Biochemist: The target is a PepSY domain-containing protein from Ignavibacteria: MTALKTLLLLTFVCCININAQFDIDKIMTIEFSSSSQEIKNLYQNITWEEKSSERGSSLSYYDWLEPNSLRISFSFNTKNEMTIKSITNGKRNETDAKKVFEQIKALAQNKLGKKFEEKSFFGVDLKIWKSDPRFDVLLTTKDDRASLVIAKKGSLPMI

The starting minibinder is: SEIEKLIKELAKLLKKLFKPYKIDPNFLKTPIKFSDDDSYDEFMAFLIIVIVSYYIYKLKKAKGNPKKLKKILKQFIKFAKSVLKQVQ

This is the structural model for those sequences.
């Protein structure tokens, strides 16, 4: 009895820790009008990484899309306006980039459909969804980085 | 020739583009290790590298076809100008 109760408690604790999954819909619904503080208020128990440069700032954290680590970022211009939301491989190496790329590609195609522009060749991929008037979505990979980027309409160069 | 003029224009634009983003053109020969920094600047550097690699590949495939070379060069120049406009 005591051993079984201990096992059930350990199993329950392990299940709680395993159940966190990345939610693309939550990322997609965060408005570009959100401030960095509003973003921090949406997530409890997050270790935020904040960075600044002369061209803006970013707010980042790690998440999971089992079995892979993700890095989620919100990027702001010098007027503190969010321009980019991004999802990248959490571990920066080619093996993890390839695995994460296939996962985020499946999510993007399920969410956005099959009508995309493509600039792809061996080892490099770029898929672009432009139909929504509010944003563009870029799915891209090269070398040790894979990215799914939701960019505010007009914030990226012509592609 | 027109192709030579387009190549010279492209080379000038790429120099202007690579300098502020500190892009080493050696990425054409060797894989890059991208930083963990996901700032706008680092994403822009990553995007520039991806698209330049794509156009270089397209130019290599179009070798021997002046019509395709000209078309690809004009598209590549248009992209480079678009990025330079955004950094202004």
């Amino acid at each position: 009895m005591t051993a079984l109760k201990t096992l059930l408690l350990l199993t329950f604790v392990c299940c709680i820790n395993i159940n966190a999954q990345f939610d693309i819909d939550k990322i997609m619904t965060i408005e570009f009008s959100s401030s960095s503080q509003e973003i921090k208020n949406l997530y409890q128990n997050i270790t935020w990484e904040e960075k600044s440069s002369e061209r803006g700032s970013s707010l980042s954290y790690y998440d999971w899309l089992e079995p892979n680590s993700l890095r989620i970022s919100f990027s702001f211009n010098t007027k503190n306006e969010m321009t980019i939301k991004s999802i990248t491989n959490g571990k920066r190496n080619e093996t993890d980039a390839k695995k994460v790329f296939e996962q985020i590609k499946a999510l993007a195609q399920n969410k956005l459909g099959k009508k995309f522009e493509e600039k792809s060749f061996f080892g490099v991929d770029l898929k672009i969804w432009k139909s929504d008037p509010r944003f563009d979505v870029l799915l891209t990979t090269k070398d040790d980085r894979a990215s799914l980027v939701i960019a505010k309409k007009g914030s990226l160069p012509m592609i | 020739s027109e192709i030579e003029k387009l190549i010279k224009e492209l080379a000038k634009l790429l120099k202007k583009l690579f300098k502020p983003y500190k892009i080493d053109p050696n990425f054409l020969k060797t894989p890059i290790k991208f930083s963990d920094d996901d700032s706008y600047d680092e994403f822009m550097a990553f995007l520039i590298i991806v698209i330049v690699s794509y156009y270089i590949y397209k130019l290599k495939k179009a070798k021997g076809n002046p019509k395709k070379l000209k078309k690809i060069l004009k598209q590549f120049i248009k992209f480079a100008k678009s990025v330079l406009k955004q950094v202004q």

Structural biologist: All structures and binding effects here are model predictions, not experimental findings.

Biochemist: What does Asp41His + Tyr54Pro + Lys78Leu do to the binder?

Structural biologist: It is computed to be strongly unfavorable, with no reliable binding mode. Originally, Asp41 hydrogen-bonds to target Ser53, Tyr54 rests against target Lys119 and Phe121, and Lys78 has no consistent partner. Proline may disrupt the second helix, but no substitution is isolated.

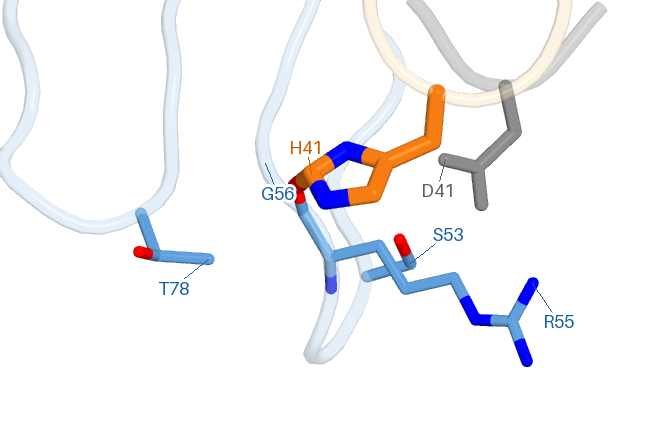
Asp41His near target Ser53 and Arg55, with the old side chain gray, the new one orange and target residues blue. These views use one predicted model apiece and draw its polar contacts as dashes; the discussion ignores those that don't recur across predictions.

Biochemist: And Asp38Leu?

Structural biologist: That is computed to be neutral. This loop aspartate forms salt bridges with target Arg71, Arg92 and Arg145, while leucine only grazes the surface. The binder shifts, and new contacts from its Ser35 and Asp36 may compensate.

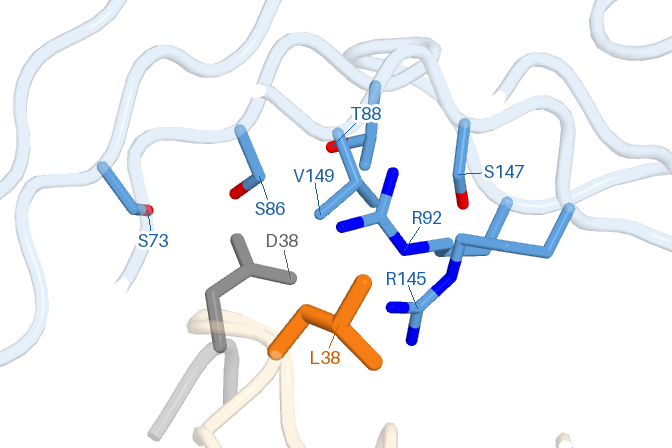
Asp38Leu near target Ser73, Arg92 and Arg145.

Biochemist: What about Ser53Tyr, in the second helix?

Structural biologist: No real change is computed. Serine hardly reaches target Phe121 and Lys142; tyrosine lies against both, plus Phe122. However, the binder moves, and its Ile32 and Phe34 lose backbone hydrogen bonds to target Asp143 and Asp144, perhaps offsetting the gain.

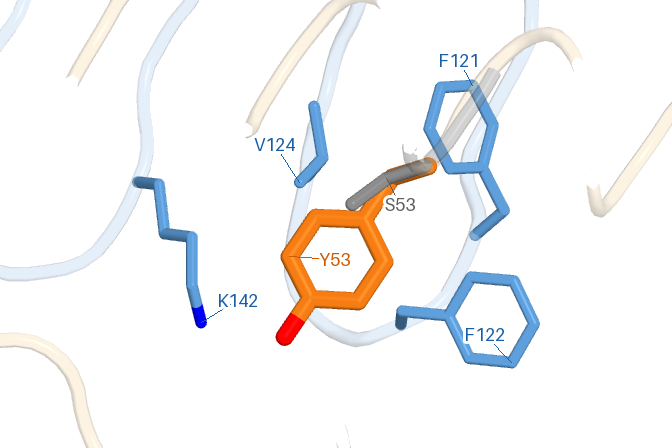
Ser53Tyr by target Phe121, Phe122 and Lys142, with the old binder overlaid on the new pose.

Biochemist: And Ser53Arg?

Structural biologist: Arginine is computed to be unfavorable. The same backbone bonds disappear, and the side chain meets only target Phe122. A positive charge probably suits this aromatic patch beside target Lys142 less well than serine or tyrosine does.

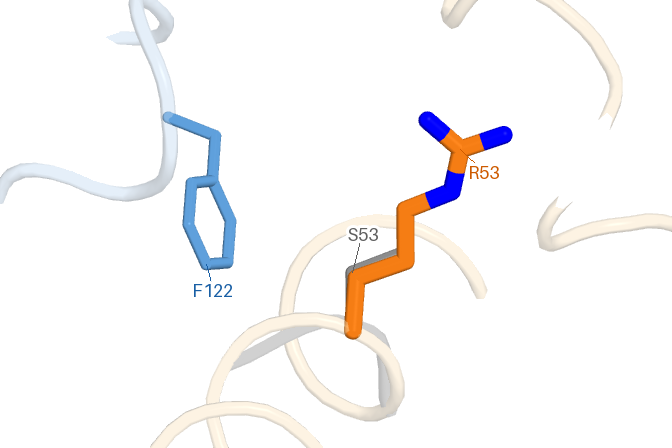
Ser53Arg by target Phe122, with the old binder overlaid on the new pose.

Biochemist: How does Phe79Tyr fare, in the third helix?

Structural biologist: It is computed to be unfavorable. Phenylalanine skims target Pro157 and Met158, whereas tyrosine settles against Met158. Those backbone bonds go again, but they also vanish in neutral rounds, so the contacts leave the penalty unexplained.

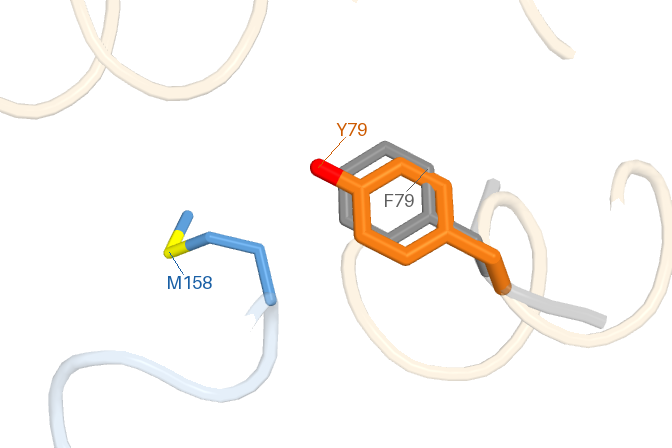
Phe79Tyr beside target Met158.

Biochemist: What happens with Tyr54Glu?

Structural biologist: The computed effect is negligible. Glutamate keeps tyrosine's contacts with target Lys119 and Phe121 and adds a salt bridge to the lysine. An aromatic ring seems optional here. The starting design remains the current lead.

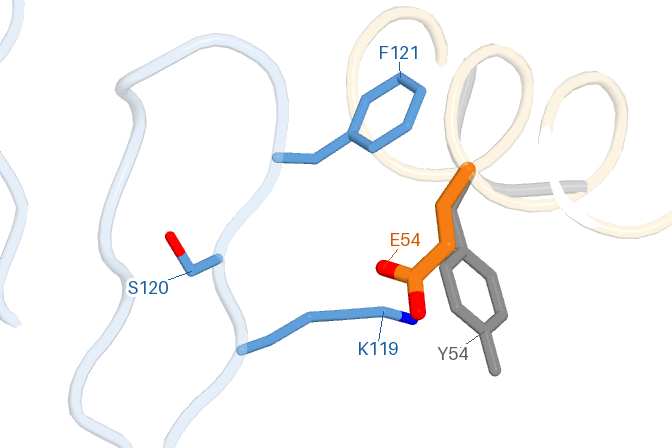
Tyr54Glu by target Lys119 and Phe121, with the old binder overlaid on the new pose.

Biochemist: And Phe46Thr, also in the second helix?

Structural biologist: This is computed to be severely unfavorable, leaving no trustworthy complex. Phenylalanine covers target Thr140, Thr141 and Arg145. Threonine is small, polar and a poor helix former, so it probably cannot fill that space.

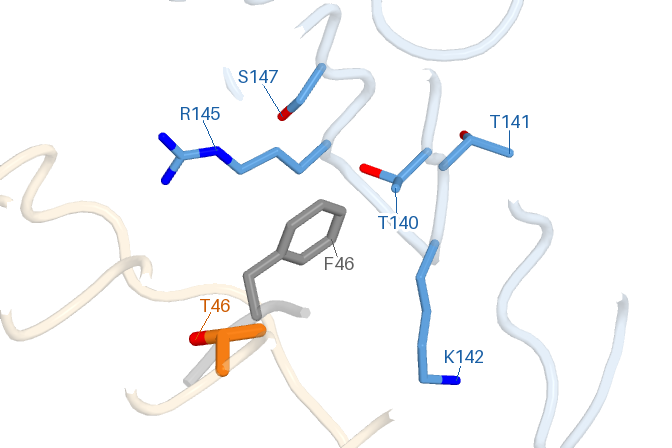
Phe46Thr near target Thr140, Thr141 and Arg145.

Biochemist: What about Tyr40Trp + Phe46Leu?

Structural biologist: The pair is computed to be unfavorable. The binder repositions, with residue 40 moving from target Ile84 to Ser58 and Ser75. Leucine retains only target Arg145 among phenylalanine's partners. That fits a need for a large ring at 46, though tryptophan may share the blame.

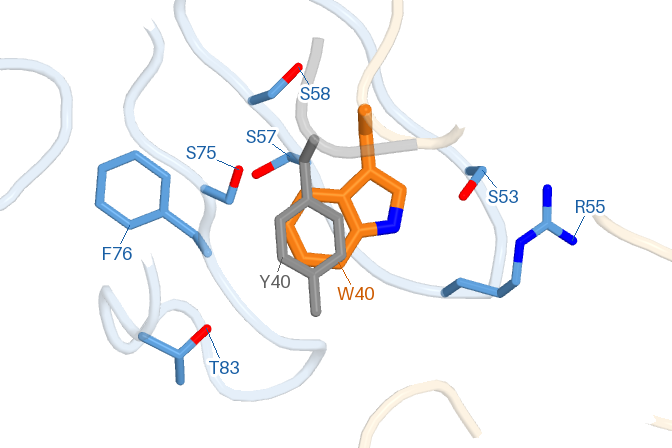
Tyr40Trp near target Ser58 and Ser75, with the old binder overlaid on the new pose.

Biochemist: And Tyr21Arg + Ile32Glu + Phe34Tyr?

Structural biologist: Together they are computed to be strongly unfavorable, and the binder cannot be placed reliably. Tyr21, in the first helix, starts without a stable contact, while loop residues Ile32 and Phe34 bond through their backbones to target Asp143 and Asp144. Those aspartates might repel glutamate, but the cause remains uncertain.

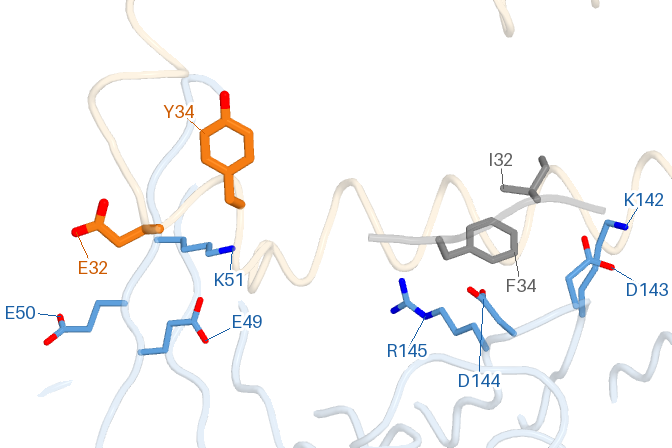
Ile32Glu + Phe34Tyr near target Asp143, Asp144 and Arg145, with the variant overlaid on the earlier pose.

Biochemist: What does Pro20Leu do in the first helix?

Structural biologist: It is computed to be favorable and becomes the current lead. Proline only brushes target Arg55, whereas leucine rests against it, plausibly along its nonpolar stem. Removing proline may also steady the helix. The binder shifts: Tyr40 reaches target Arg55 and Leu28 meets target Phe122, although Asp36 loses its salt bridge to target Arg92.

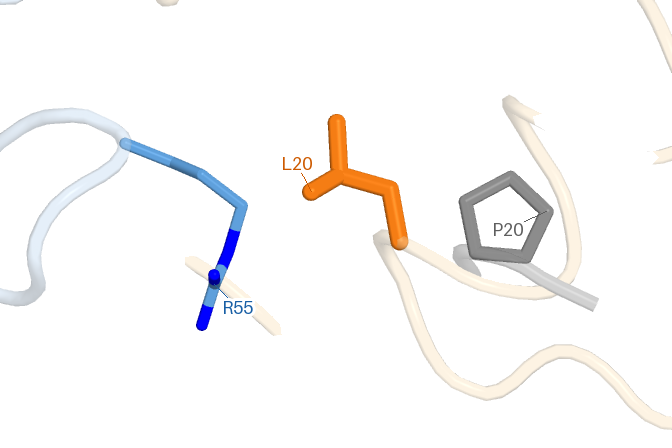
Pro20Leu beside target Arg55.

Biochemist: On that background, what about Ile32Lys + Phe34Gly + Lys60Leu?

Structural biologist: The combination is computed to be neutral. Residues 32 and 34 lose their backbone bonds to target Asp143 and Asp144, while leucine keeps lysine's contact with target Phe122. New bonds from binder Asp37 to target Tyr62 and Arg71 may make up the difference.

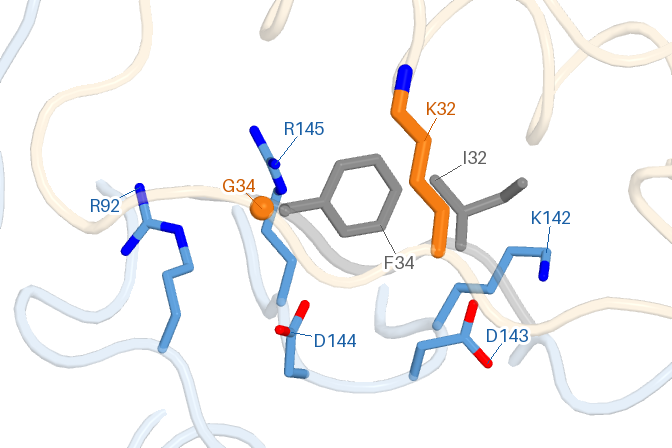
Ile32Lys + Phe34Gly near target Asp143, Asp144 and Arg145.

Biochemist: And Asp36Gln + Glu42Tyr + Ile56Leu?

Structural biologist: The computed effect is strongly unfavorable. As the binder moves, residue 36 leaves target Arg92 for a backbone bond to Arg145. Tyrosine touches that arginine but forfeits glutamate's salt bridge, and residue 56 loses target Phe122. Removing acids beside arginines may be costly, though any of these substitutions could be responsible.

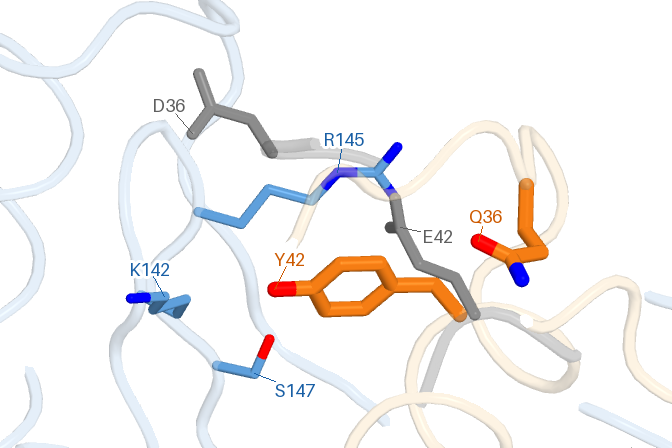
Asp36Gln + Glu42Tyr near target Lys142 and Arg145, with the old binder overlaid on the new pose.

Biochemist: How does Tyr21Phe + Phe43Asp fare?

Structural biologist: This pair is computed to be favorable, making it the current lead. Either ring at 21 lies against target Arg55. At 43, phenylalanine's contacts with target Ile84, Ser86 and Val149 give way to a salt bridge with Arg145, and binder Lys33 gains one with target Asp144. Charge pairing is a plausible reason, but neither substitution is tested alone.

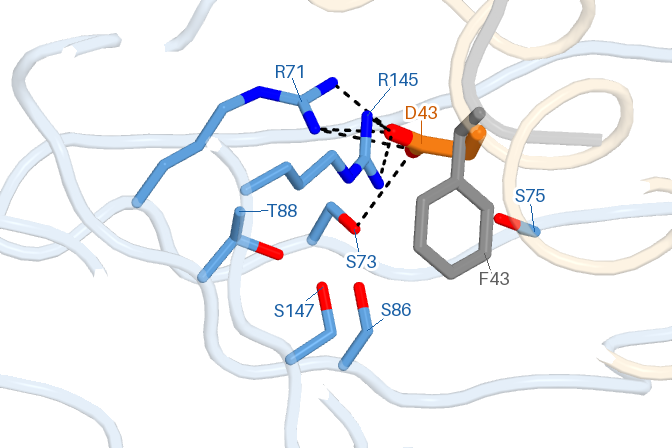
Phe43Asp near target Ser86 and Arg145.

Biochemist: What about Asp36Glu?

Structural biologist: Essentially no difference is computed. Aspartate already touches target Arg92. Glutamate preserves the charge, reaches target Lys91 too and hydrogen-bonds to the Arg92 backbone, so either acid appears acceptable in this loop position.

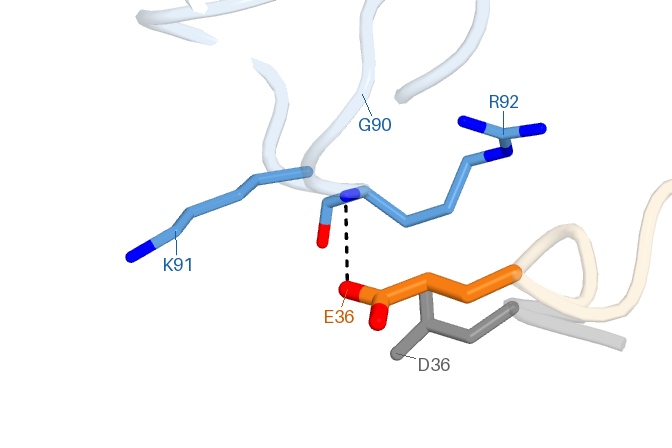
Asp36Glu beside target Lys91 and Arg92.

Biochemist: And Asp38Trp?

Structural biologist: It is computed to be neutral. Salt bridges with target Arg71 and Arg92 are replaced by ring contacts with both and a backbone bond to target Lys51. Binder Glu42 now pairs with target Arg92, while binder Lys33 loses its bonds. As with leucine, the charge at 38 seems dispensable.

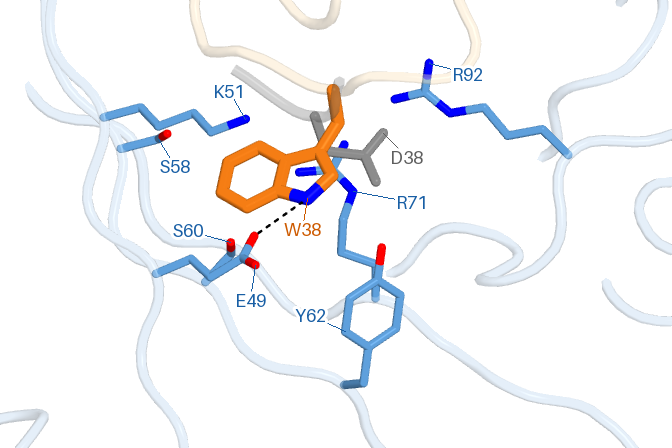
Asp38Trp near target Lys51, Arg71 and Arg92.

Biochemist: What does Ile32Val + Asp38Pro + Val87Ile do?

Structural biologist: That set is computed to be favorable and is carried forward. Valine keeps the backbone bond to target Asp143, and isoleucine, in the third helix, keeps contact with target Arg55. Proline trades aspartate's salt bridges for contacts with target Glu49, Lys51 and Arg71 and a backbone bond to Ser58. Binder Tyr54 also reaches target Ile159. Proline may stiffen the loop usefully, although its contribution is not isolated.

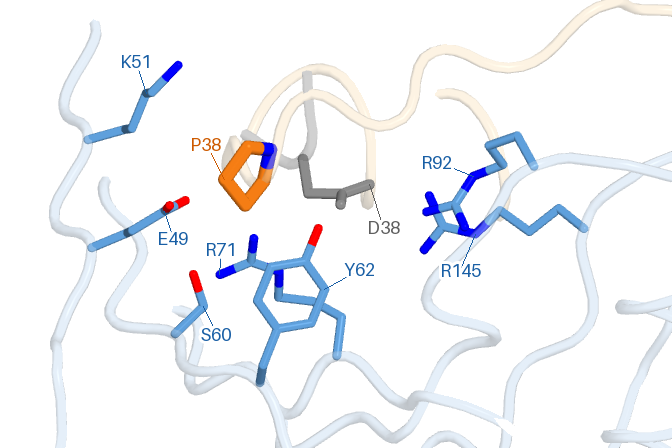
Asp38Pro near target Glu49, Lys51 and Arg71.

Biochemist: Which design is best overall?

Structural biologist: The one carrying Pro20Leu + Tyr21Phe + Ile32Val + Asp38Pro + Phe43Asp + Val87Ile, computed to be far more favorable than the start, with a confidently predicted interface: SEIEKLIKELAKLLKKLFKLFKIDPNFLKTPVKFSDDPSYDEDMAFLIIVIVSYYIYKLKKAKGNPKKLKKILKQFIKFAKSVLKQIQ

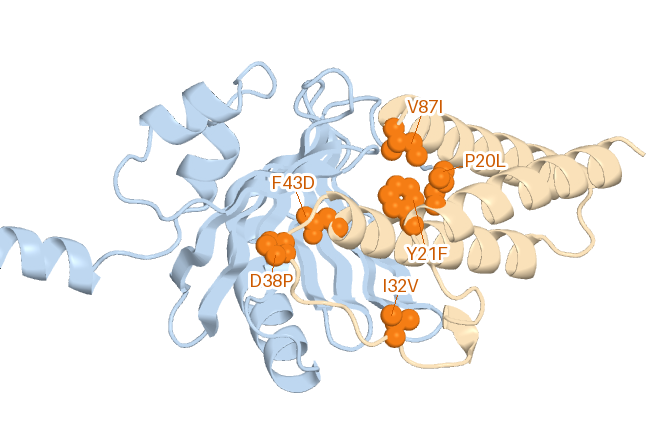
The final complex, with the target pale blue, the binder pale orange and side chains differing from the start as orange spheres.

Biochemist: So what does this target want from a binder?

Structural biologist: The predictions favor a second helix lying across the target's strands, with a large aromatic residue at 46 against target Thr140 and Arg145. Binder Ser53, Tyr54, Ile56, Tyr57 and Lys60 cover target Phe121 and Phe122, while the third helix meets target Pro157. Around target Arg55, the favored design places leucine at 20, Phe21, Tyr40, Ile87 and the acidic Asp41.

The binder's loop and the adjoining helix face a basic surface, where Asp37 pairs with target Lys51 and Asp43 with target Arg145. Position 36 accepts either acid, and 38 needs no charge, with proline in the best design. Residues 32 and 34 contribute backbone bonds, though these can be traded away.

The predictions argue against threonine at 46, arginine at 53 and tyrosine at 79. With less certainty, because they appear only in combinations, they also discourage proline at 54, glutamate at 32, and removing the acids at 36 and 42 together.